Target, a bacterial DUF3793 domain-containing protein: MSIEVMLAFLSTCSLEEKLGFKVVAQCAPVLKGVKVSNLITVKPGTCGLIKQYLGGSQVICTPLYSGRGREILFLYRYDALEEYLKRPEVRRFLAGYGYLDRSVSGVLIRLRKRYADYVEKRWAFPHELGVILEYPVEDVEGFIRNGGKNCLTERYWKVYHNRERAEEIFRQYDMVKETAMREIVSGRSLSQVVVSE

Starting antibody Fv: VH: EVQLVESGGGLVQPGGSLRLSCAASGYIFRLLVIHWVRQAPGKGLEWVGMIFALFRRRRFNPNFKDRFTISADTSKNTAYLQMNSLRAEDTAVYYCATQLYKGWSLPYWGQGTLVTVSS VL: DIQMTQSPSSLSASVGDRVTITCKSSQSLDFFLIDKDGLAWYQQKPGKAPKLLIYWASSLQSGVPSRFSGSGSGTDFTLTISSLQPEDFATYYCQQALDIPNTFGQGTKVEIK

A model of the two together, with the target as the first chain:
């Protein structure tokens, strides 16, 4: 879809539909239940609208940061994220970043602080965000060791290990993004795009 | 050069119906978002609705309470405004206009067609 | 619905004058996907269809004289004519296209003094 056709389509959309289009474009994996969480950057004051439009679905929206003309929103599935945070490799990695309370709420409280410290230039980027977004721990570690260079391939994240598995996940994300996009363009609401599980 | 020509205006009695046409040329019709905008005598502009044939999407100003519908015939490169249960306050010049790639603005307008609702 | 309020409703000016028309929306018109405001300005002369002047709040439409400029963001927008010409006596409308229904301001009539 060309940018001109996309802008023409969006001109026929209500504000709710326009925002739903953005959320689908950037967060389809969590909306379709194949990823525990996604991140999206929006204009200030947008979080409440996204919460409203996701109402009654299994995807929760919460701000990680609000300031400097933007909001950084974390979209997640509570039960899926809770189970994911119990994985030994995830727990070990997060413990190394000082995550002592590894409940969903505990992780989010600390992540907000870590992210604010980064944006306010008090600390370096919180690389553990990649793990909380369900990027493979070994690839996040590879990214840190290599300064973001020399990856094997790059799509949804920079891959350093297990290229074939990463490419299977990329195909799965591509498929659910295409499905969710078709649904939103056909007139379904954001909450209707979200699958139950 | 996109060109738009309205037709079908005229005098109609209150409660009657009228169908306006907007013939488009100079671009692929399915890629045009065709808008209807009206202007009562001595008054400002009022958005009536739009149609985008490529995605089969129609949107309407709720002020018309389903009395107006918009359709298109892609084989004739023509959009239509069907107006039912007409009232004196519907007396206006009706324009069709289209956007192309200027975001959501309307660079191309027809000449307008007058609808007079009077007994 | 997003309401659009223009100010003034009319004004009288002489050729060569700088003219300013304001438009206020009831909600921010910022389009969060491309960092643009969904606001346009039109000129209309008696018996004629409106003519697009400005789109995305500040982008000048092709063929429109450079004495026309648009500014503002969010909820507050301004159309400026830097040096009024005889052909600029007309009615001017702002329009928001961020949300359905699209809405126009009530118009500003610019008359010769």
């Amino acid at each position: 879809m060309s940018i001109e056709v996309m802008l023409a389509f969006l001109s026929t959309c209500s504000l709710e539909e326009k925002l739903g289009f953005k959320v689908v474009a950037q967060c389809a994996p969590v909306l379709k239940g194949v990823k525990v969480s996604n991140l999206i950057t929006v204009k200030p004051g947008t979080c409440g609208l996204i919460k409203q439009y996701l109402g009654g679905s299994q995807v929760i929206c919460t701000p990680l940061y609000s300031g400097r003309g933007r909001e950084i929103l974390f979209l997640y599935r509570y039960d899926a994220l809770e189970e994911y945070l119990k994985r030994p490799e995830v727990r070990r990695f997060l413990a190394g970043y000082g995550y002592l309370d590894r409940s969903v709420s505990g992780v989010l409280i600390r992540l907000r602080k870590r992210y604010a410290d980064y944006v306010e230039k008090r600390w370096a980027f919180p690389h553990e965000l990649g793990v909380i977004l369900e990027y493979p721990v070994e690839d996040v570690e590879g990214f840190i060791r290599n300064g973001g260079k020399n990856c094997l391939t790059e799509r949804y994240w920079k891959v350093y290990h297990n290229r074939e598995r990463a490419e299977e996940i990329f195909r799965q994300y591509d498929m659910v993004k295409e499905t969710a996009m078709r649904e939103i363009v056909s007139g379904r609401s954001l909450s209707q795009v979200v699958v139950s599980e | 050069e996109v060109q738009l020509v309205e037709s079908g205006g005229g005098l109609v009695q209150p409660g009657g119906s009228l169908r306006l046409s907007c013939a488009a040329s100079g671009y692929i019709f399915r890629l045009l978002v065709i808008h209807w905008v009206r202007q009562a005598p001595g008054k400002g502009l009022e958005w009536v609705g739009m149609i985008f044939a490529l995605f089969r999407r129609r949107r309407f100003n709720p002020n018309f309470k389903d009395r107006f519908t918009i359709s298109a015939d892609t084989s004739k490169n023509t959009a239509y405004l069907q107006m039912n249960s007409l009232r004196a306050e519907d007396t206006a010049v009706y324009y069709c206009a289209t956007q192309l790639y200027k975001g959501w603005s309307l660079p191309y307008w027809g000449q307008g067609t007058l609808v007079t609702v009077s007994s | 619905d997003i309401q659009m309020t223009q100010s003034p409703s009319s004004l009288s000016a002489s050729v060569g004058d700088r003219v300013t028309i304001t438009c206020k929306s009831s909600q921010s018109l910022d389009f969060f996907l491309i960092d643009k405001d969904g606001l346009a300005w039109y000129q209309q002369k008696p018996g004629k269809a409106p003519k697009l002047l400005i789109y995305w709040a500040s982008s000048l439409q092709s063929g429109v004289p450079s004495r026309f400029s648009g500014s503002g963001s969010g909820t507050d927008f301004t159309l400026t004519i830097s040096s009024l010409q005889p052909e600029d006596f007309a009615t001017y409308y702002c329009q928001q296209a961020l949300d359905i229904p699209n809405t126009f301001g009530q118009g500003t009539k610019v008359e010769i003094k």

The site covered two helices near the target's N-terminus, the Cys13–Ser14 loop between them, and nearby Val185. It mixed nonpolar residues such as Phe9 and Leu10 with polar Ser11 and Thr12 and charged Glu17 and Lys18.

Binder residues carry HC or LC for heavy or light chain, numbered sequentially along each; unprefixed residues are the target's. All structures and binding outcomes here were computed, and none was measured. Each variant was built on the parent, the best design up to then.

## Variant 1

The mutations were HC R59F and LC F32Y and D35T. HC Arg59 had formed a salt bridge with Glu17, LC Asp35 another with Lys43, and LC Phe32 had rested on Leu15, Lys18, Leu19 and Lys22. The prediction was that this set weakened binding. Both bridges disappeared, and LC Tyr32 moved to Val42, Lys43 and Gly69. Losing charge pairing and helix coverage together probably hurt.

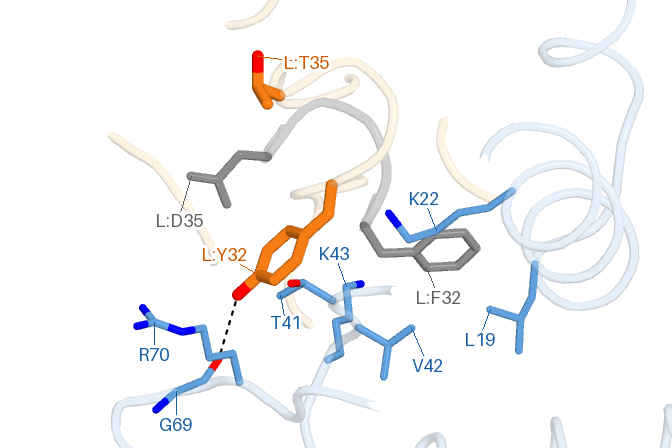
LC F32Y and D35T near Leu19, Lys22, Lys43 and Gly69, with old side chains gray, new ones orange and target residues blue. Only one of the repeated predictions is pictured each time, with dashes for its possible hydrogen bonds; a bond that most other predictions lack is treated as absent in the text.

## Variant 2

Next came HC M50Q and F52L with LC L98Q and I100Q. HC Met50 had touched Ser11 and Thr12; HC Phe52, Ala8, Phe9 and Thr12; LC Leu98, Leu15 and Lys18; and LC Ile100, Ser14. The computed effect on binding was unfavorable. HC Leu52 missed Phe9, and each glutamine packed less than its predecessor, suggesting a cost to shedding so much nonpolar surface.

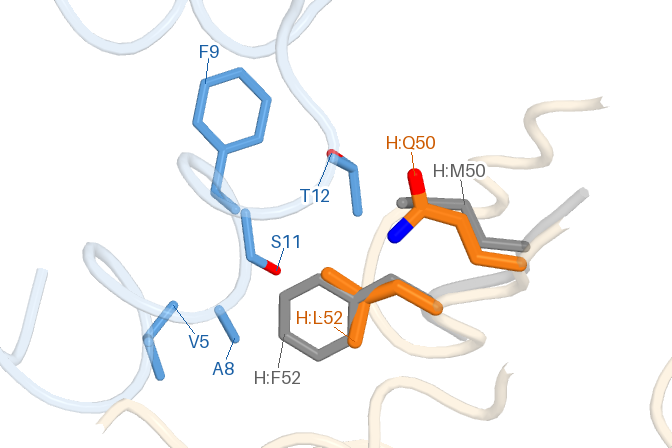
HC F52L and M50Q beside Ala8, Phe9, Ser11 and Thr12.

## Variant 3

This variant combined HC F52Y and F55L with LC I34T and I100V. Alongside HC Phe52, HC Phe55 had covered Met1, Val5, Phe9 and Val185; LC Ile34 had grazed Leu7, and LC Ile100 had met Ser14. Predicted binding was on par with the parent's. HC Tyr52 preserved the ring's contacts, while HC Leu55 kept only Phe9. HC Leu54 reached Val5, perhaps compensating.

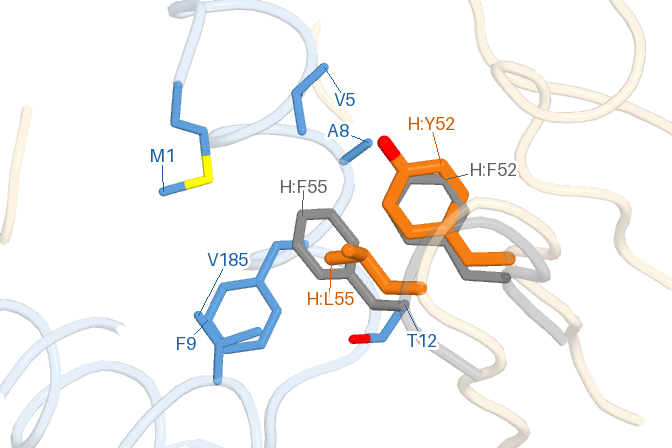
HC F52Y and F55L with Val5, Ala8, Phe9 and Val185.

## Variant 4

HC F52Y returned with HC F55I and LC L98V, replacing the two rings against Phe9 and the leucine against Leu15 and Lys18. Modelled association was favored over the parent's, and all three were carried forward. HC Tyr52 held Ala8, Phe9 and Thr12, HC Ile55 held Phe9 and Val185, and LC Val98 retained only a backbone hydrogen bond to Lys18. Branched isoleucine may have fitted its nonpolar patch well, but the contacts did not clearly explain the gain.

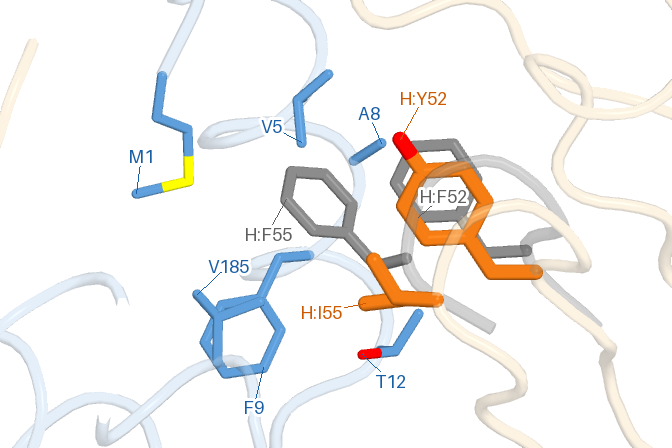
HC F52Y and F55I against Ala8, Phe9, Thr12 and Val185.

## Variant 5

HC R57S and R59Q accompanied LC F32W and L33W. Both arginines had bonded to Thr12 and paired with Glu17; LC Phe32 had touched Lys22, and LC Leu33, Met6. These mutations were expected to weaken binding. Hydrogen bonds to Thr12 survived and the tryptophans found additional packing, but Glu17 lost both positive partners, the likeliest cause.

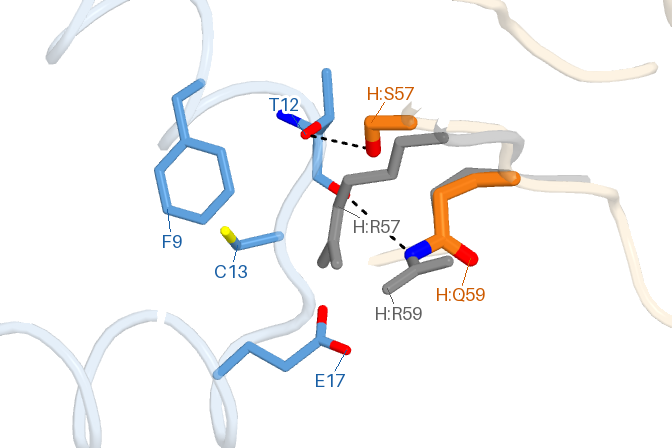
HC R57S and R59Q near Phe9, Thr12 and Glu17.

## Variant 6

HC I28N and LC S59N and N102Q changed residues with no lasting target contact. The predicted effect was unfavorable. LC Gln102 only brushed Ser11, and HC Arg59 lost its hydrogen bond to Thr12. The contacts offered little explanation, since a later, improved design also lacked that bond.

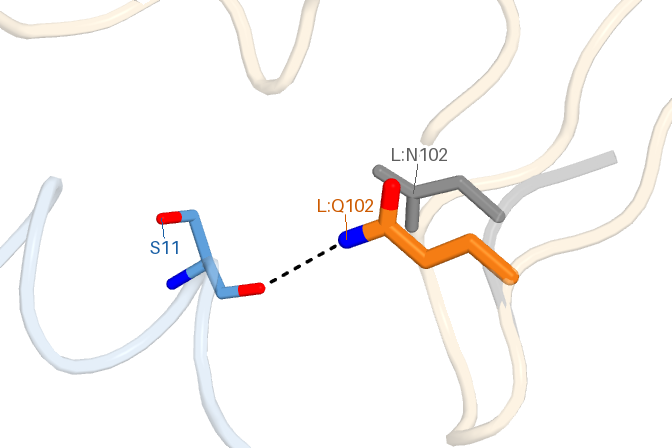
LC N102Q beside Ser11.

## Variant 7

The set was HC I55Y with LC F31Y, L33F and A97L. HC Ile55 had touched Phe9 and Val185; LC Phe31, Leu10 and Lys18; LC Leu33, Met6; and LC Ala97, marginally, Lys18. Computed binding was weaker than the parent's. HC Tyr55 and LC Phe33 broadened their contacts, but LC Tyr31 left Leu10 and Lys18. The added bulk may have displaced the LC loop.

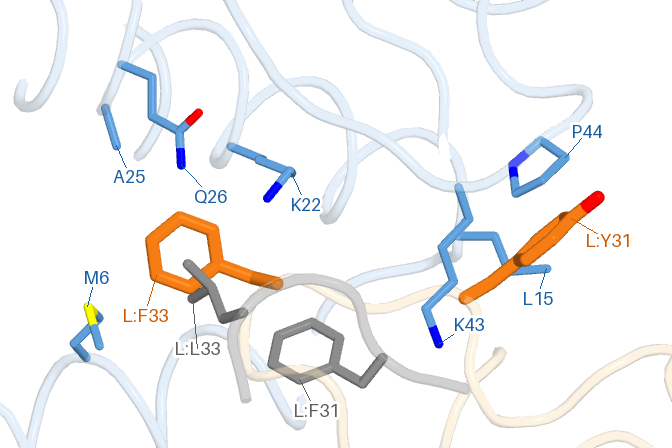
LC L33F and F31Y near Met6, Lys22, Ala25 and Lys43, with the old binder laid onto the new pose.

## Variant 8

HC Q99L and K102D joined LC D30Y and F31D. HC Gln99 had hydrogen-bonded to Ser11, LC Asp30 had paired with Lys43, and LC Phe31 had lain on Leu10 and Lys18; HC Lys102 had no steady partner. Predicted association matched the parent's. LC Asp31 formed a salt bridge with Lys18, possibly offsetting the lost Ser11 and Lys43 bonds.

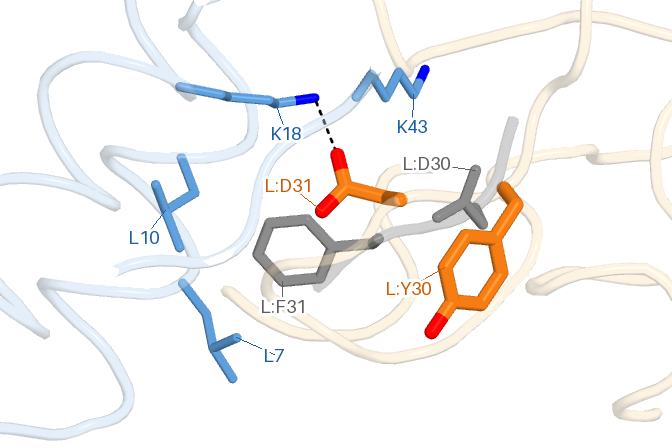
LC F31D and D30Y with Leu10, Lys18 and Lys43.

## Variant 9

Here HC L54W, I55F and Q99T came with LC F32W. The old residues had engaged, respectively, Val5, the Phe9–Val185 patch, Ser11 and Lys22. The modelling left binding about unchanged. HC Trp54 scarcely reached Val5 and HC Thr99 lost Ser11, while HC Phe55 added Val5 and LC Trp32 added Phe21 and Ala25. Gains and losses apparently balanced.

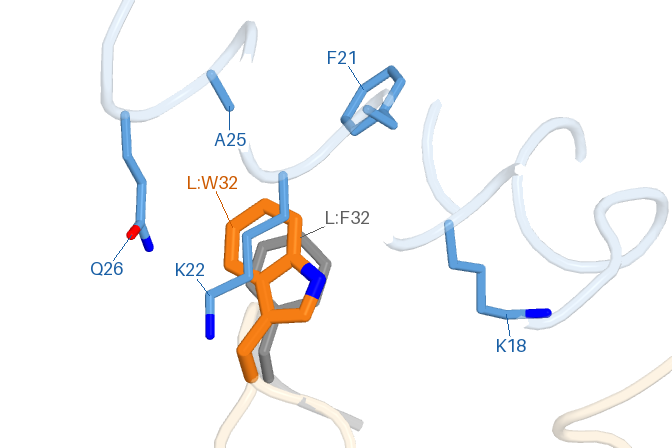
LC F32W beside Phe21, Lys22 and Ala25.

## Variant 10

HC K102D and LC F31D reappeared with LC D35K and N102R. Of the replaced residues, only LC Phe31 had steady contacts, with Leu10 and Lys18. The computed effect was favorable, making this the new parent. LC Asp31 again paired with Lys18, LC Arg102 hydrogen-bonded to the Ser11 backbone, and LC Leu33 covered Leu10. The polar bonds plausibly helped, although the same salt bridge had brought no net gain in variant 8, and no mutation was isolated.

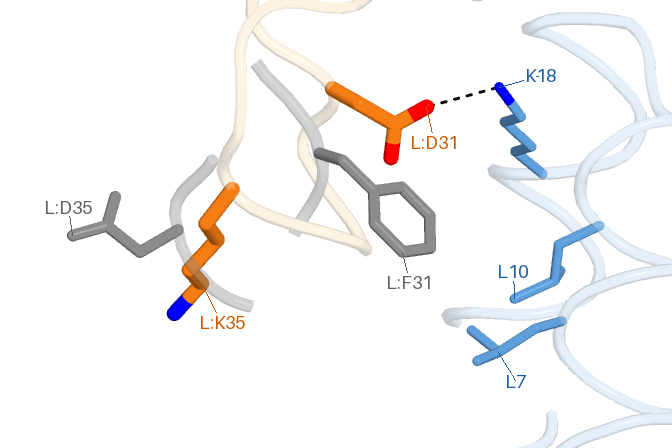
LC F31D and D35K with Leu7, Leu10 and Lys18.

## Variant 11

HC W104Y was combined with LC L33M, D99Y and I100R. HC Trp104 had hydrogen-bonded to the Leu7 backbone and lain against Leu10, Ser11 and Lys18. LC Leu33 had spanned Leu10, Lys18, Phe21 and Lys22, LC Asp99 had bonded to the Leu15 backbone, and LC Ile100 had touched Thr12 and Ser14.

Predicted binding was far weaker than the parent's. LC Met33 kept the leucine's contacts and LC Arg100 reached Glu17, but HC Tyr104 made only a hydrogen bond to Lys18. Losing the indole's packing and the bonds to Leu7 and Leu15 probably dominated.

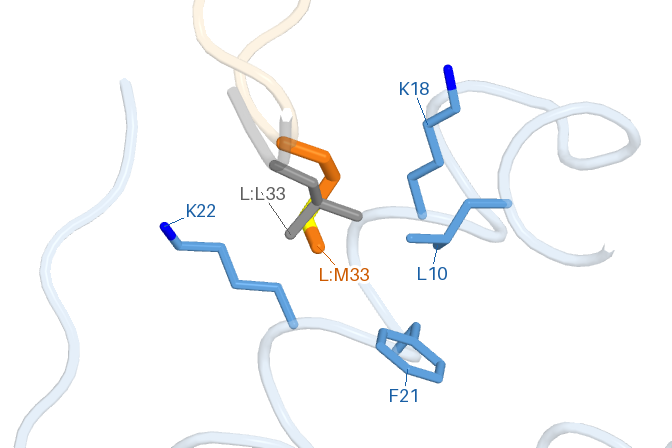
LC L33M among Leu10, Lys18, Phe21 and Lys22.

## Variant 12

HC I28D and LC S59N and Q61A altered positions without steady target contact. Modelled association was comparable to the parent's. The new residues also stayed clear, which probably explained the indifference.

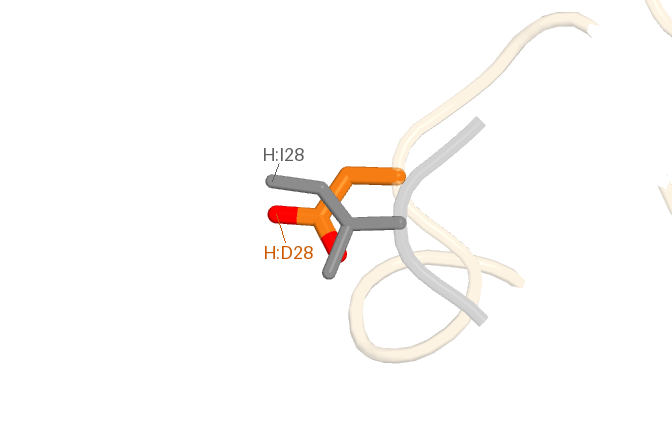
HC I28D, with no target residue near enough to draw.

## Variant 13

All three mutations were in HC: I55T, Q99L and G103I. HC Ile55 had touched Phe9 and Val185, HC Gln99 had bonded to Ser11, and HC Gly103 had no regular partner. Binding was predicted to stay about level. None of the replacements held a firm contact, suggesting those interactions were dispensable, or offset as HC Val33 and HC Tyr101 reached Ala8.

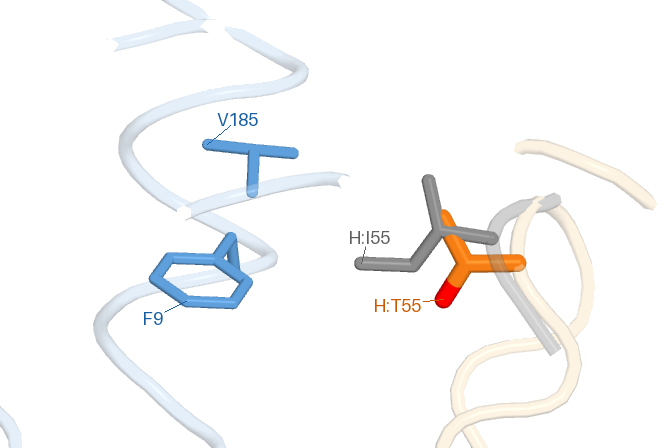
HC I55T near Phe9 and Val185.

## Variant 14

HC M50L, R59H and W104N came with LC L33Y. HC Met50 had touched Thr12, HC Arg59 had paired with Glu17, and HC Trp104 and LC Leu33 had both spanned Leu10 and Lys18. The computed effect was strongly unfavorable. HC Asn104 merely grazed Ser11, HC His59 offered Glu17 only a hydrogen bond, and LC Tyr33 lost Lys18 and Lys22. As in variant 11, removing the tryptophan was a leading suspect.

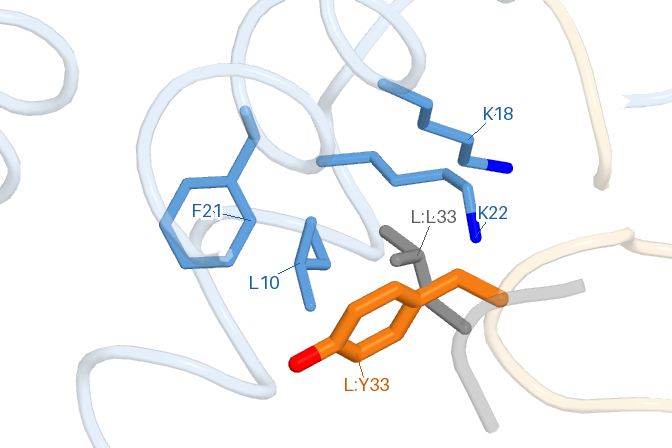
LC L33Y with Leu10, Lys18, Phe21 and Lys22.

## Variant 15

HC I55W and R57H were paired with LC F32V and D99L. HC Ile55 had covered Phe9 and Val185; HC Arg57 had engaged Phe9, Thr12 and Glu17; LC Phe32, Lys18, Leu19 and Lys22; and LC Asp99, Leu15. Predicted binding fell far below the parent's. HC Trp55 packed more widely, but HC His57 lacked the salt bridge, LC Leu99 lacked the backbone bond, and LC Val32 missed Lys22. Extra packing seemingly could not replace those polar anchors.

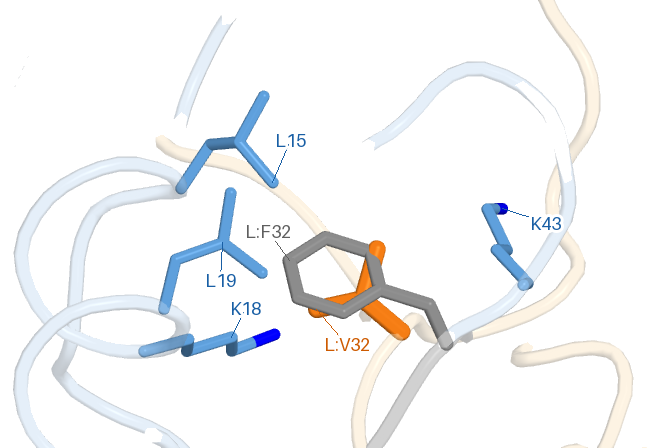
LC F32V near Leu15, Lys18 and Leu19, with the old binder laid onto the new pose.

## What the predictions favored

Variant 10 was the best overall, with a confidently modelled interface and better predicted binding than the start. It carried HC F52Y, F55I and K102D and LC F31D, D35K, L98V and N102R.

Final sequence: VH: EVQLVESGGGLVQPGGSLRLSCAASGYIFRLLVIHWVRQAPGKGLEWVGMIYALIRRRRFNPNFKDRFTISADTSKNTAYLQMNSLRAEDTAVYYCATQLYDGWSLPYWGQGTLVTVSS VL: DIQMTQSPSSLSASVGDRVTITCKSSQSLDDFLIKKDGLAWYQQKPGKAPKLLIYWASSLQSGVPSRFSGSGSGTDFTLTISSLQPEDFATYYCQQAVDIPRTFGQGTKVEIK

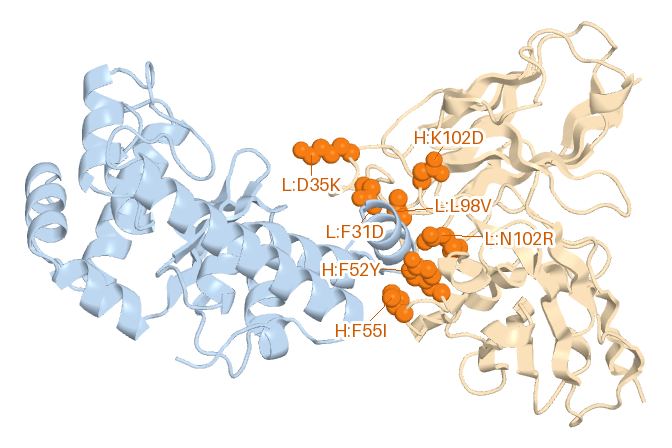
The final complex, target pale blue and binder pale orange, with side chains changed from the start as orange spheres.

Because mutations came in groups, each preference remained an inference. The predictions favored tryptophan at HC 104, bridging the two helices, and aspartate at LC 99, bonding to the Leu15 backbone; every variant replacing either fared far worse. They also favored arginines at HC 57 and 59 facing Glu17, an aromatic ring at HC 52 against Ala8 and Phe9, and nonpolar LC 32 and 33 along the Lys18–Lys22 stretch. Aspartate at LC 31 for Lys18 and arginine at LC 102 for Ser11 were plausible additions, while HC 55 and HC 99 tolerated several side chains.

The changes to avoid were shrinking the tryptophan, stripping Glu17 of its arginines, and trading polar anchors for bulk.